The target was a nucleotidyltransferase family protein from Candidatus Manganitrophus noduliformans.

Target sequence (residues cited without a prefix): MGFQERGSRGAFPVLDLYAELVQIIEALSKQKLPYALVGGIAVSLYTRPRATEDIDLLVREEDWSAIRSAMERLGYTVEANPMLLAQGRLLIRRLTKLSGEDFLVLDFLIPQTDEIASVLENRTRLSWQGRDLWIAAVQDLKRLKALRGSLQDKADIEALEGGGEG

Starting antibody Fv (heavy chain H:, light chain L:, each numbered sequentially): VH: EVQLLESGGGLVQPGGSLRLSCAVSGITISDYAMNWVRQAPGKGLEWIGIIYDEGNADYATWAKGRFTISRDNSKNTVYLQMNSLRAEDTAVYYCARDLGAISYDRILDLWGQGTLVTVSS VL: DIQMTQSPSSVSASVGDRVTITCQSSPSARVDKLSWYQQKPGKAPKLLIYETSSLQSGVPSRFSGSGSGTDFTLTISSLQPEDFATYYCGGTPLTDNSLTFGGGTKVEIK

The two are predicted to dock like this:
Amino acid sequence: MGFQERGSRGAFPVLDLYAELVQIIEALSKQKLPYALVGGIAVSLYTRPRATEDIDLLVREEDWSAIRSAMERLGYTVEANPMLLAQGRLLIRRLTKLSGEDFLVLDFLIPQTDEIASVLENRTRLSWQGRDLWIAAVQDLKRLKALRGSLQDKADIEALEGGGEG
Amino acid sequence: EVQLLESGGGLVQPGGSLRLSCAVSGITISDYAMNWVRQAPGKGLEWIGIIYDEGNADYATWAKGRFTISRDNSKNTVYLQMNSLRAEDTAVYYCARDLGAISYDRILDLWGQGTLVTVSS
Amino acid sequence: DIQMTQSPSSVSASVGDRVTITCQSSPSARVDKLSWYQQKPGKAPKLLIYETSSLQSGVPSRFSGSGSGTDFTLTISSLQPEDFATYYCGGTPLTDNSLTFGGGTKVEIK
Repeated sequence: MGFQERGSRGAFPVLDLYAELVQIIEALSKQKLPYALVGGIAVSLYTRPRATEDIDLLVREEDWSAIRSAMERLGYTVEANPMLLAQGRLLIRRLTKLSGEDFLVLDFLIPQTDEIASVLENRTRLSWQGRDLWIAAVQDLKRLKALRGSLQDKADIEALEGGGEG
Repeated sequence: EVQLLESGGGLVQPGGSLRLSCAVSGITISDYAMNWVRQAPGKGLEWIGIIYDEGNADYATWAKGRFTISRDNSKNTVYLQMNSLRAEDTAVYYCARDLGAISYDRILDLWGQGTLVTVSS
Repeated sequence: DIQMTQSPSSVSASVGDRVTITCQSSPSARVDKLSWYQQKPGKAPKLLIYETSSLQSGVPSRFSGSGSGTDFTLTISSLQPEDFATYYCGGTPLTDNSLTFGGGTKVEIK
């Protein structure tokens, strides 16, 4: 569709999802804050590219204060109320960066149990744009999708299993 | 095969109270957030609130203080307690399952048939 | 709580026509992702589209959604007789878990 997809031209920078991801993972790595990429970007990296507009990262609860401060320095200053889900096993914290009419959402998944925390321990390294990107293992992405068990989540799970073009 | 069935609606006087139930079969609600939504006759949909699988709840600003959502996972049931009812609370009340698993998205993929609450003198 | 302005409030169209419905949040309240619902008289709403553009299982491919930020669109590419209904958008602001529906669009088939 035109040369820009949203936002005012020239007034505020349009946020580029993957450029922001680079800045985020560099900031986390500089401070030795472990993470695993999950959610839609992670699914897309294992399967076919799909449109996705959010970044989802799994991190440790003890690191949250440092992570929040590092993200604030990158402009992620709009903080939503946290959500406790999966019968108290998973805490979600959201930070958002605004640029004029544009925005980019970070969702941080914070395990409350060792079972879910193992996603971080099982993470794998992907060489991506000349740097290390830490991504959840395929089985762990499927486990996270299965926490809700929806019909829509089944499509993502099937894609991760290398199913048909469905 | 999955069904959400609201009940407890009926005629109530202004200032009165009423508790609605949403009984669920075919799935286990302990894994899901659940919403209440209402629709006044001839009007649009209006979100009341959500109860998360952990048991805390969030409400529309207008509903806070008068409406309380609760759940009993052992009975696979969600409740809406409505107090200090007014004529404008006359509506069909729906419960709905939320699929916003690991994000802030609200995705109401399964709805009950609704129960009518009429607030009239 | 945010406001969602849905337009048009009603539309009358023939079978085979393209129908476009828009939903706009207030300028200060950005919506991350948006859902679309269909409701027929006397029935509960039914989810059509989630996460702005993903079709719910069993929804015909003539339905599509697009948009971001404050402006979202539902399109029916070739209207069918069974598409007579009222359509609602539902959005959640970036900063809380509230849900706000648009005012609805009634689609009438000539």

All structures and outcomes here were computed predictions, and none was confirmed by experiment.

Trial 1 applied H:I102->W/L:R30->H/L:D32->R to the starting design, which had no reliable pose from which to read contacts. The variant was predicted to be a better binder and became the baseline. H:W102 lay against L90, L109, L144, L147 and R148, while L:H30 touched F103 and hydrogen-bonded to the E101 backbone. L:R32 met F103 and V105 and formed a salt bridge with D54, despite lying near the positive R94. A large ring among leucines and a complementary charge plausibly anchored the pose together.

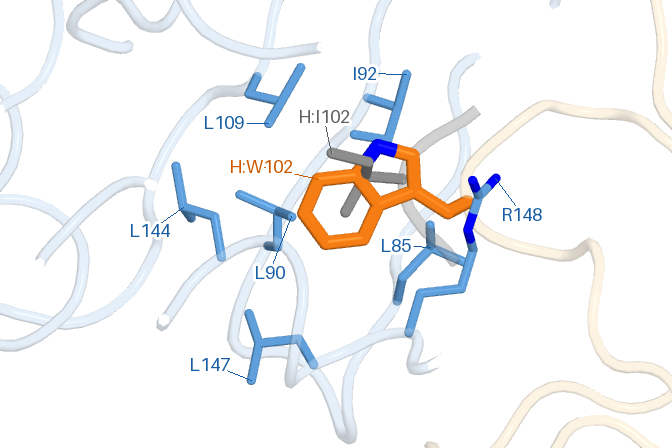
H:I102->W, with the old side chain gray, the new one orange and target residues, including L90, L109, L144 and L147, blue. Only one of the repeated predictions is pictured each time, with dashes for its possible hydrogen bonds; a bond that most other predictions lack is treated as absent in the text.

Trial 2 made H:N56->D/H:Y104->F. H:N56 had no stable contact, whereas H:Y104 touched A80, N81, M83 and R94 and hydrogen-bonded to the N81 and I92 backbones. With these mutations, the binder was expected to hold the target more loosely, so the baseline stayed. No dependable pose emerged, leaving the cause uncertain.

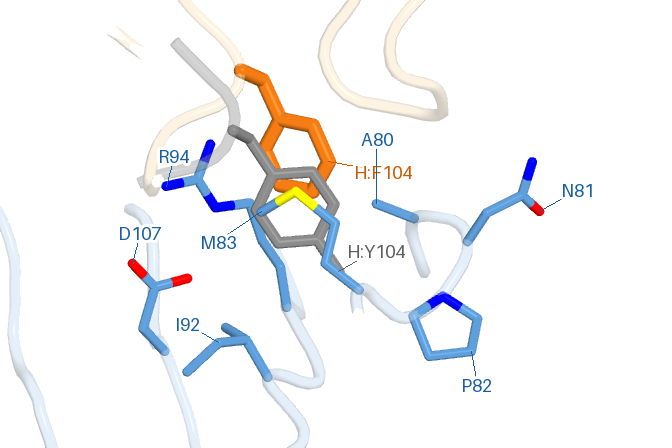
H:Y104->F beside target N81, M83, I92 and R94.

Trial 3 tried H:G55->I/H:Y104->F, changing the same tyrosine and a glycine without lasting contacts. Predicted affinity turned out higher, and both mutations were kept. H:F104 packed against A80, M83, I92 and R94 without the tyrosine's hydrogen bonds, and H:I55 found no steady partner. Phenylalanine was apparently tolerable here, but the contacts did not explain the gain.

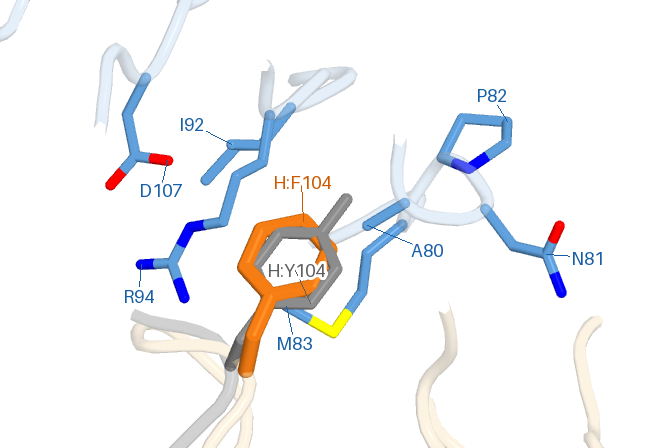
H:Y104->F with target A80, M83, I92 and R94.

Trial 4, H:Y52->V/H:F104->V, replaced two rings that touched M83, the second also reaching A80, I92 and R94. The pair weakened predicted binding and was dropped. H:V52 met L85, H:V104 retained only R94, and H:W102 lost L147. The valines were probably too short to cover the surface around M83.

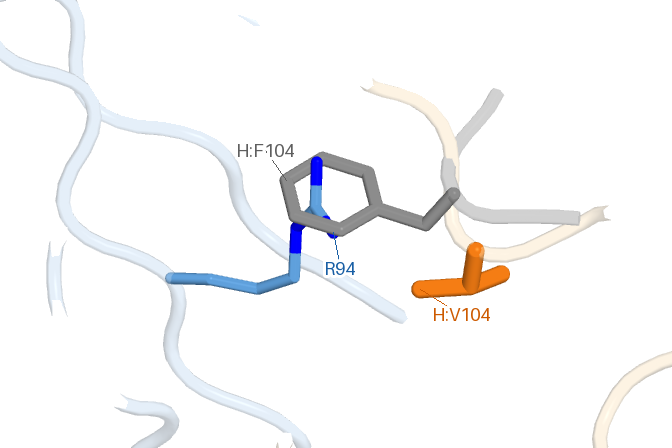
H:F104->V near target R94, with the old binder laid onto the new pose.

Trial 5 introduced H:S30->V/H:F104->R. The serine had grazed Q87, and the phenylalanine had rested on A80, M83, I92 and R94. The modelled interface bound better, making this the baseline. H:V30 had no steady contact, while H:R104 kept M83 and R94 and hydrogen-bonded to the N81 backbone. Elsewhere, H:D53 gained a bond to the Q87 backbone. Arginine's long stem and hydrogen-bonding tip may have outweighed repulsion from R94.

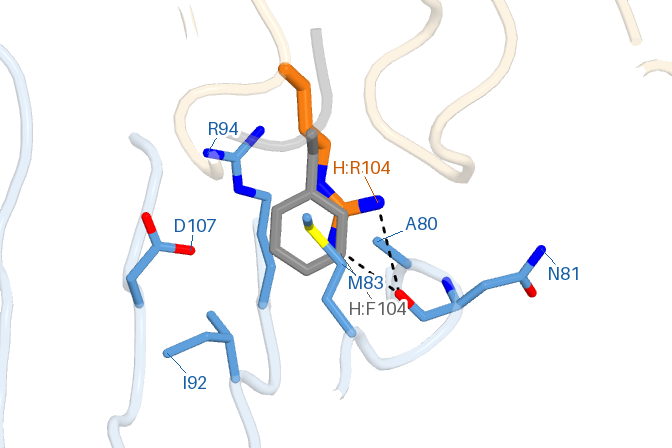
H:F104->R among target N81, M83, I92 and R94.

Trial 6 tested H:A101->M/L:R32->S. The alanine had touched R148, and the arginine had paired with D54 and leaned on F103. This was predicted to be a far poorer binder and was discarded. It had no reliable pose, so loss of the salt bridge and crowding by methionine remained only possible causes.

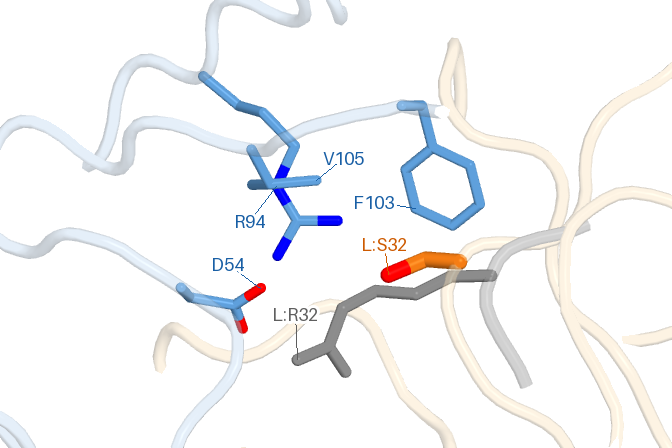
L:R32->S near target D54, R94, F103 and V105.

Trial 7 made H:D31->E/H:I55->L, where the aspartate had brushed R148 and the isoleucine had by then settled against Q87. The binder was expected to hold the target about as before, and the baseline stood. Neither new residue kept a steady contact, suggesting that the old contacts contributed little.

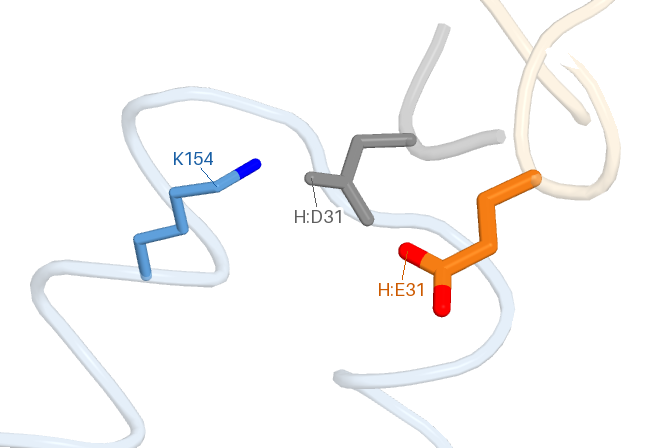
H:D31->E with target K154.

Trial 8 combined H:N56->D/L:T95->S. In this baseline the asparagine touched L84, and the threonine shared a backbone-to-backbone hydrogen bond with N81. Computed affinity came out higher, and both mutations were carried forward. H:D56 lay against L84, L85 and Q87 and hydrogen-bonded to the Q87 and G88 backbones. L:S95 only skimmed V78 to N81, but L:N97 gained bonds to the N81 and P82 backbones. A carboxylate suits a loop's backbone amides, although either mutation could have driven the gain. H:N56->D had also been part of the setback in trial 2, so context probably mattered.

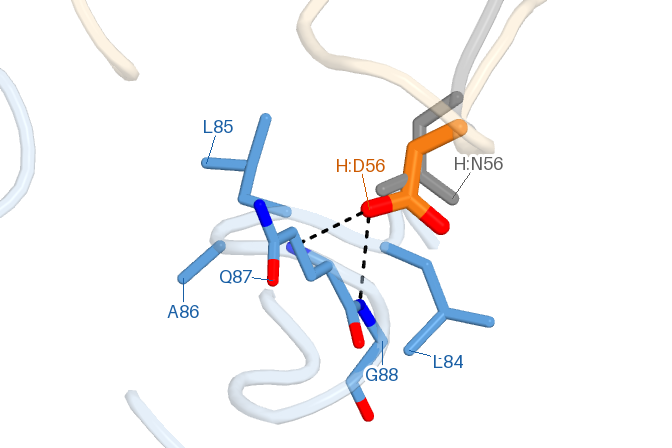
H:N56->D beside target residues L84 to G88.

Trial 9 applied H:A101->P/H:R104->F. The alanine had only grazed R148, while the arginine had touched M83 and R94 and bonded to the N81 and I92 backbones. The pair greatly weakened predicted binding and was rejected. No trustworthy pose remained to show whether proline's rigidity or the lost hydrogen bonds mattered more.

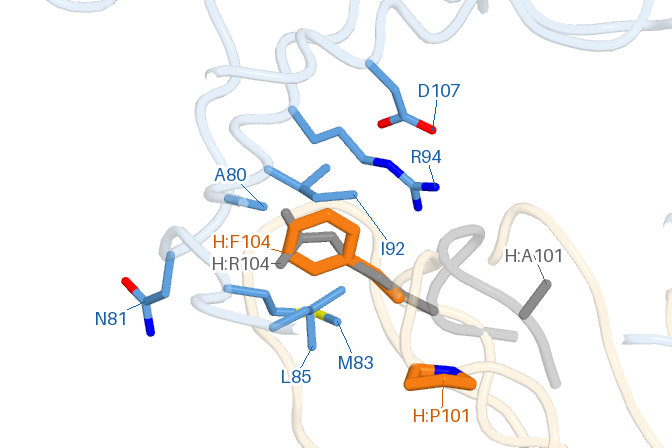
H:A101->P/H:R104->F with target N81, M83, L85, I92 and R94.

Trial 10, H:A101->P/H:R104->F/L:V31->I, repeated those mutations and also replaced a valine that lightly touched F103. The modelled interface bound far worse, leaving the baseline in place. H:P101 brushed L85 and R148, and L:I31 had no stable partner. H:F104 packed against M83, I92 and R94, but its ring could not supply arginine's hydrogen bonds, a likely cost.

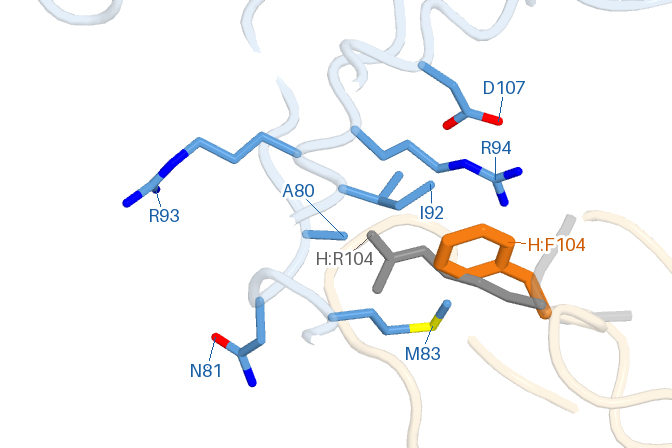
H:R104->F near target M83, I92 and R94.

Trial 11 used H:I29->L/H:R104->F, changing the same backbone-bonding arginine and an isoleucine with no steady contact. The variant was predicted to be a much poorer binder and was set aside. H:L29 likewise found no partner, H:F104 again offered only packing, and L:N97 lost its bond to P82. Proline was therefore not needed for a large drop.

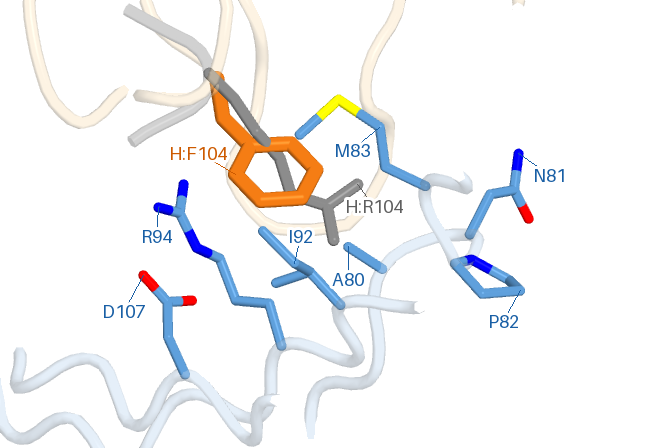
H:R104->F beside target N81, P82, M83 and I92.

Trial 12 paired H:R104->F/L:V31->I, at the positions that had bonded to N81 and I92 and grazed F103, respectively. The binder was expected to hold the target far more loosely, and the baseline remained. H:F104 touched A80 and R94, L:I31 made no lasting contact, and H:S103 and L:N97 lost bonds to R94 and P82, respectively. Although never tested alone, H:R104->F was common to four large losses, suggesting that this baseline depended on the arginine.

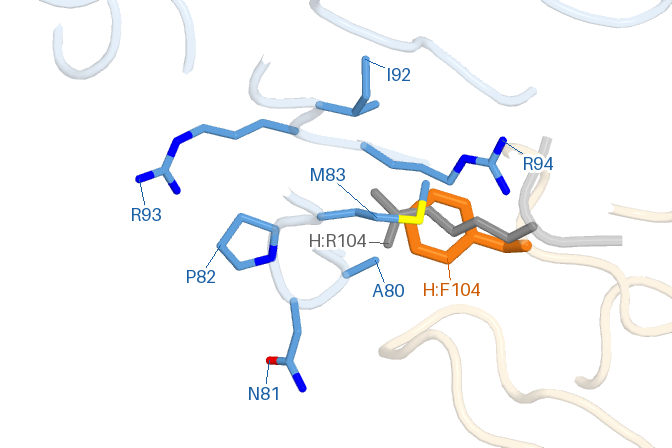
H:R104->F with target A80, N81, P82 and R94.

Trial 13 made H:G100->L/L:R32->Y. The glycine had lacked steady contacts, and the arginine had engaged D54 and F103. Predicted affinity turned out lower, so neither mutation was kept. H:L100 just reached S150, while L:Y32 hydrogen-bonded to D54 and lay against F103 and V105. A neutral hydrogen bond may have been an incomplete substitute for the salt bridge.

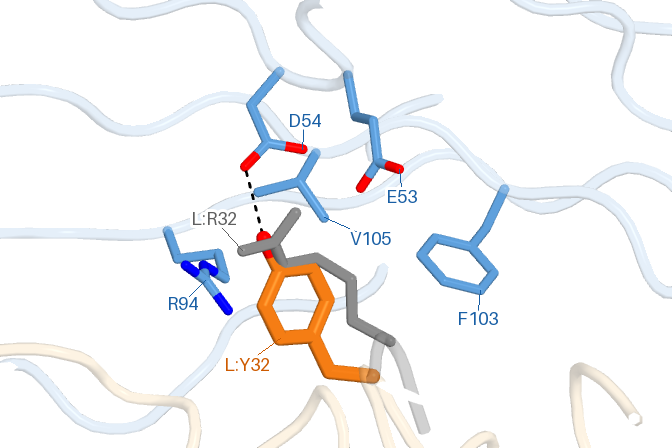
L:R32->Y near target D54, F103 and V105.

Trial 14 tried L:H30->R/L:R32->Y, changing that same partner of D54 and a histidine that touched L98 and bonded to the G100 backbone. The mutations weakened modelled binding and were dropped. L:R30 reproduced the histidine's contacts, but L:Y32 met only F103 and V105. The missing charge pair again seemed the likelier cause.

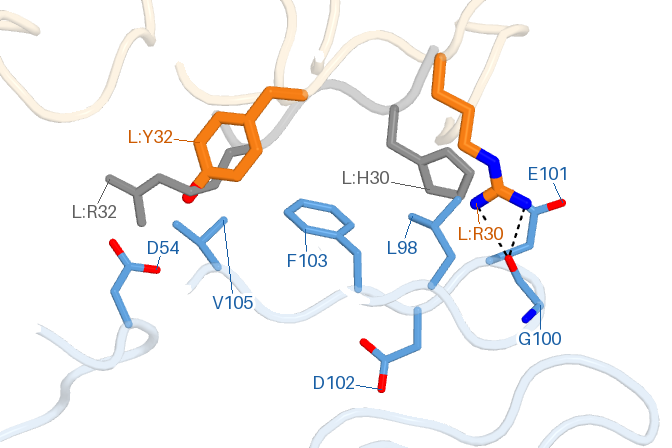
L:H30->R/L:R32->Y with target D54, L98, G100 and F103.

Trial 15 tested L:K33->N/L:N97->V. The lysine had formed a salt bridge with E53, and the asparagine had bonded to the N81 and P82 backbones. The interface was predicted to bind worse, and the baseline held. L:N33 had no stable contact, and L:V97 rested on M83. This packing apparently did not repay the polar interactions lost at the two sites.

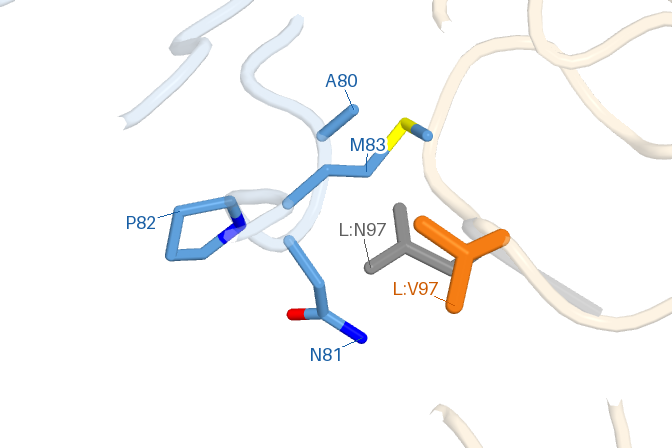
L:N97->V beside target N81, P82 and M83.

Trial 16 introduced H:D58->P/L:L94->A, where the aspartate had brushed M83 and the leucine had covered T96 and F103. The result was predicted to be a far poorer binder and was discarded. The pose shifted, with H:P58 grazing N81, L:A94 retaining only F103, and H:I55 and H:D56 losing contacts. Reduced packing, a backbone constrained by proline, or both could have been responsible.

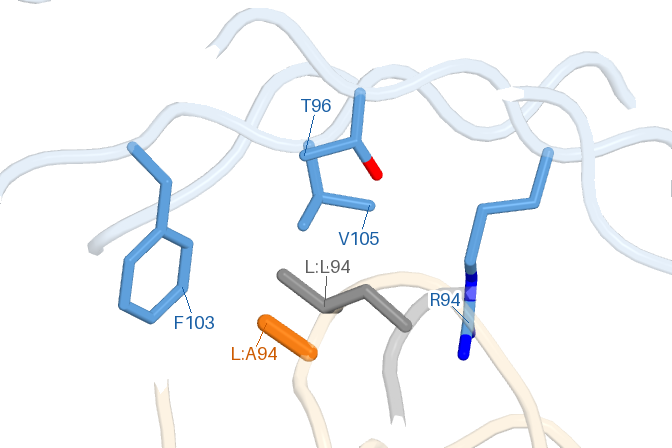
L:L94->A near target T96 and F103.

Trial 17 applied L:R32->Q/L:N97->P to the residues that had held D54 and the N81 and P82 backbones, respectively. Computed affinity came out far lower, and the variant was rejected. L:Q32 touched only F103 and L:P97 only M83, while H:S103 and H:R104 lost their respective bonds to R94 and I92. Removing two polar anchors together probably loosened the neighbouring interface as well.

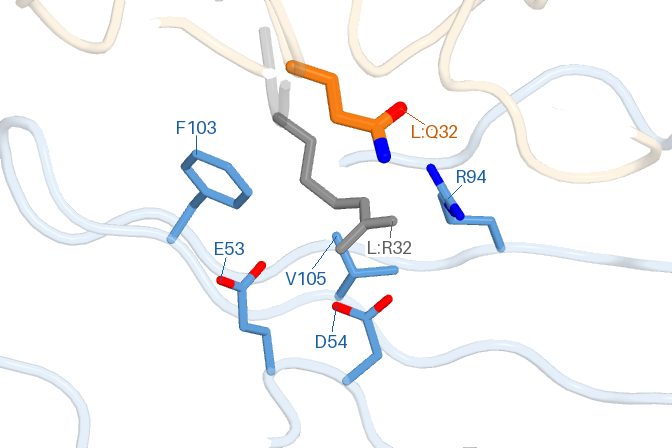
L:R32->Q with target D54, R94 and F103.

The best design overall was the baseline established in trial 8: VH: EVQLLESGGGLVQPGGSLRLSCAVSGITIVDYAMNWVRQAPGKGLEWIGIIYDEIDADYATWAKGRFTISRDNSKNTVYLQMNSLRAEDTAVYYCARDLGAWSRDRILDLWGQGTLVTVSS VL: DIQMTQSPSSVSASVGDRVTITCQSSPSAHVRKLSWYQQKPGKAPKLLIYETSSLQSGVPSRFSGSGSGTDFTLTISSLQPEDFATYYCGGTPLSDNSLTFGGGTKVEIK

It carried H:S30->V/H:G55->I/H:N56->D/H:I102->W/H:Y104->R and L:R30->H/L:D32->R/L:T95->S. It was predicted to bind far better than the starting design, though confidence in its interface was only moderate.

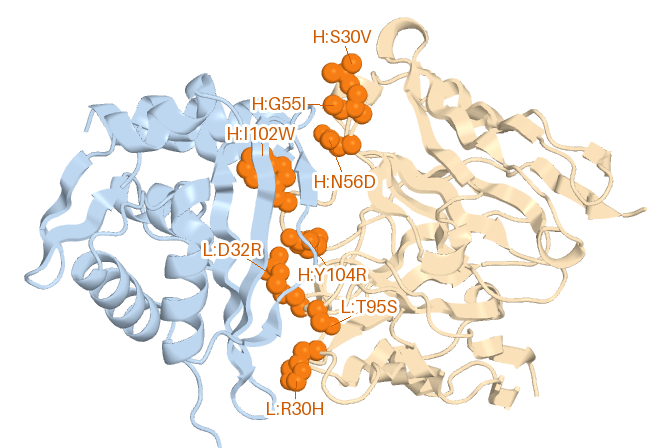
The final complex, with the target pale blue, the binder pale orange and side chains that differ from the start as orange spheres.

Because mutations always came in groups, the preferences of single positions were inferred. The predictions favored a large aromatic at H:102 against L85, L90, L109, L147 and R148. They also favored side chains that hydrogen-bonded to the target's backbone: arginine at H:104 for N81 and I92, aspartate at H:56 for Q87 and G88, and asparagine at L:97 for N81 and P82. Positive residues at L:32 and L:33 matched D54 and E53, while bulky side chains at H:52 and L:94 covered the patches around M83 and F103. The changes to avoid, by these predictions, were neutralizing those charges, shrinking those packing residues, and trading the established backbone bonds for purely hydrophobic contact, especially with phenylalanine in place of H:R104. Every variant that added a proline to a binding loop was also predicted to bind far worse.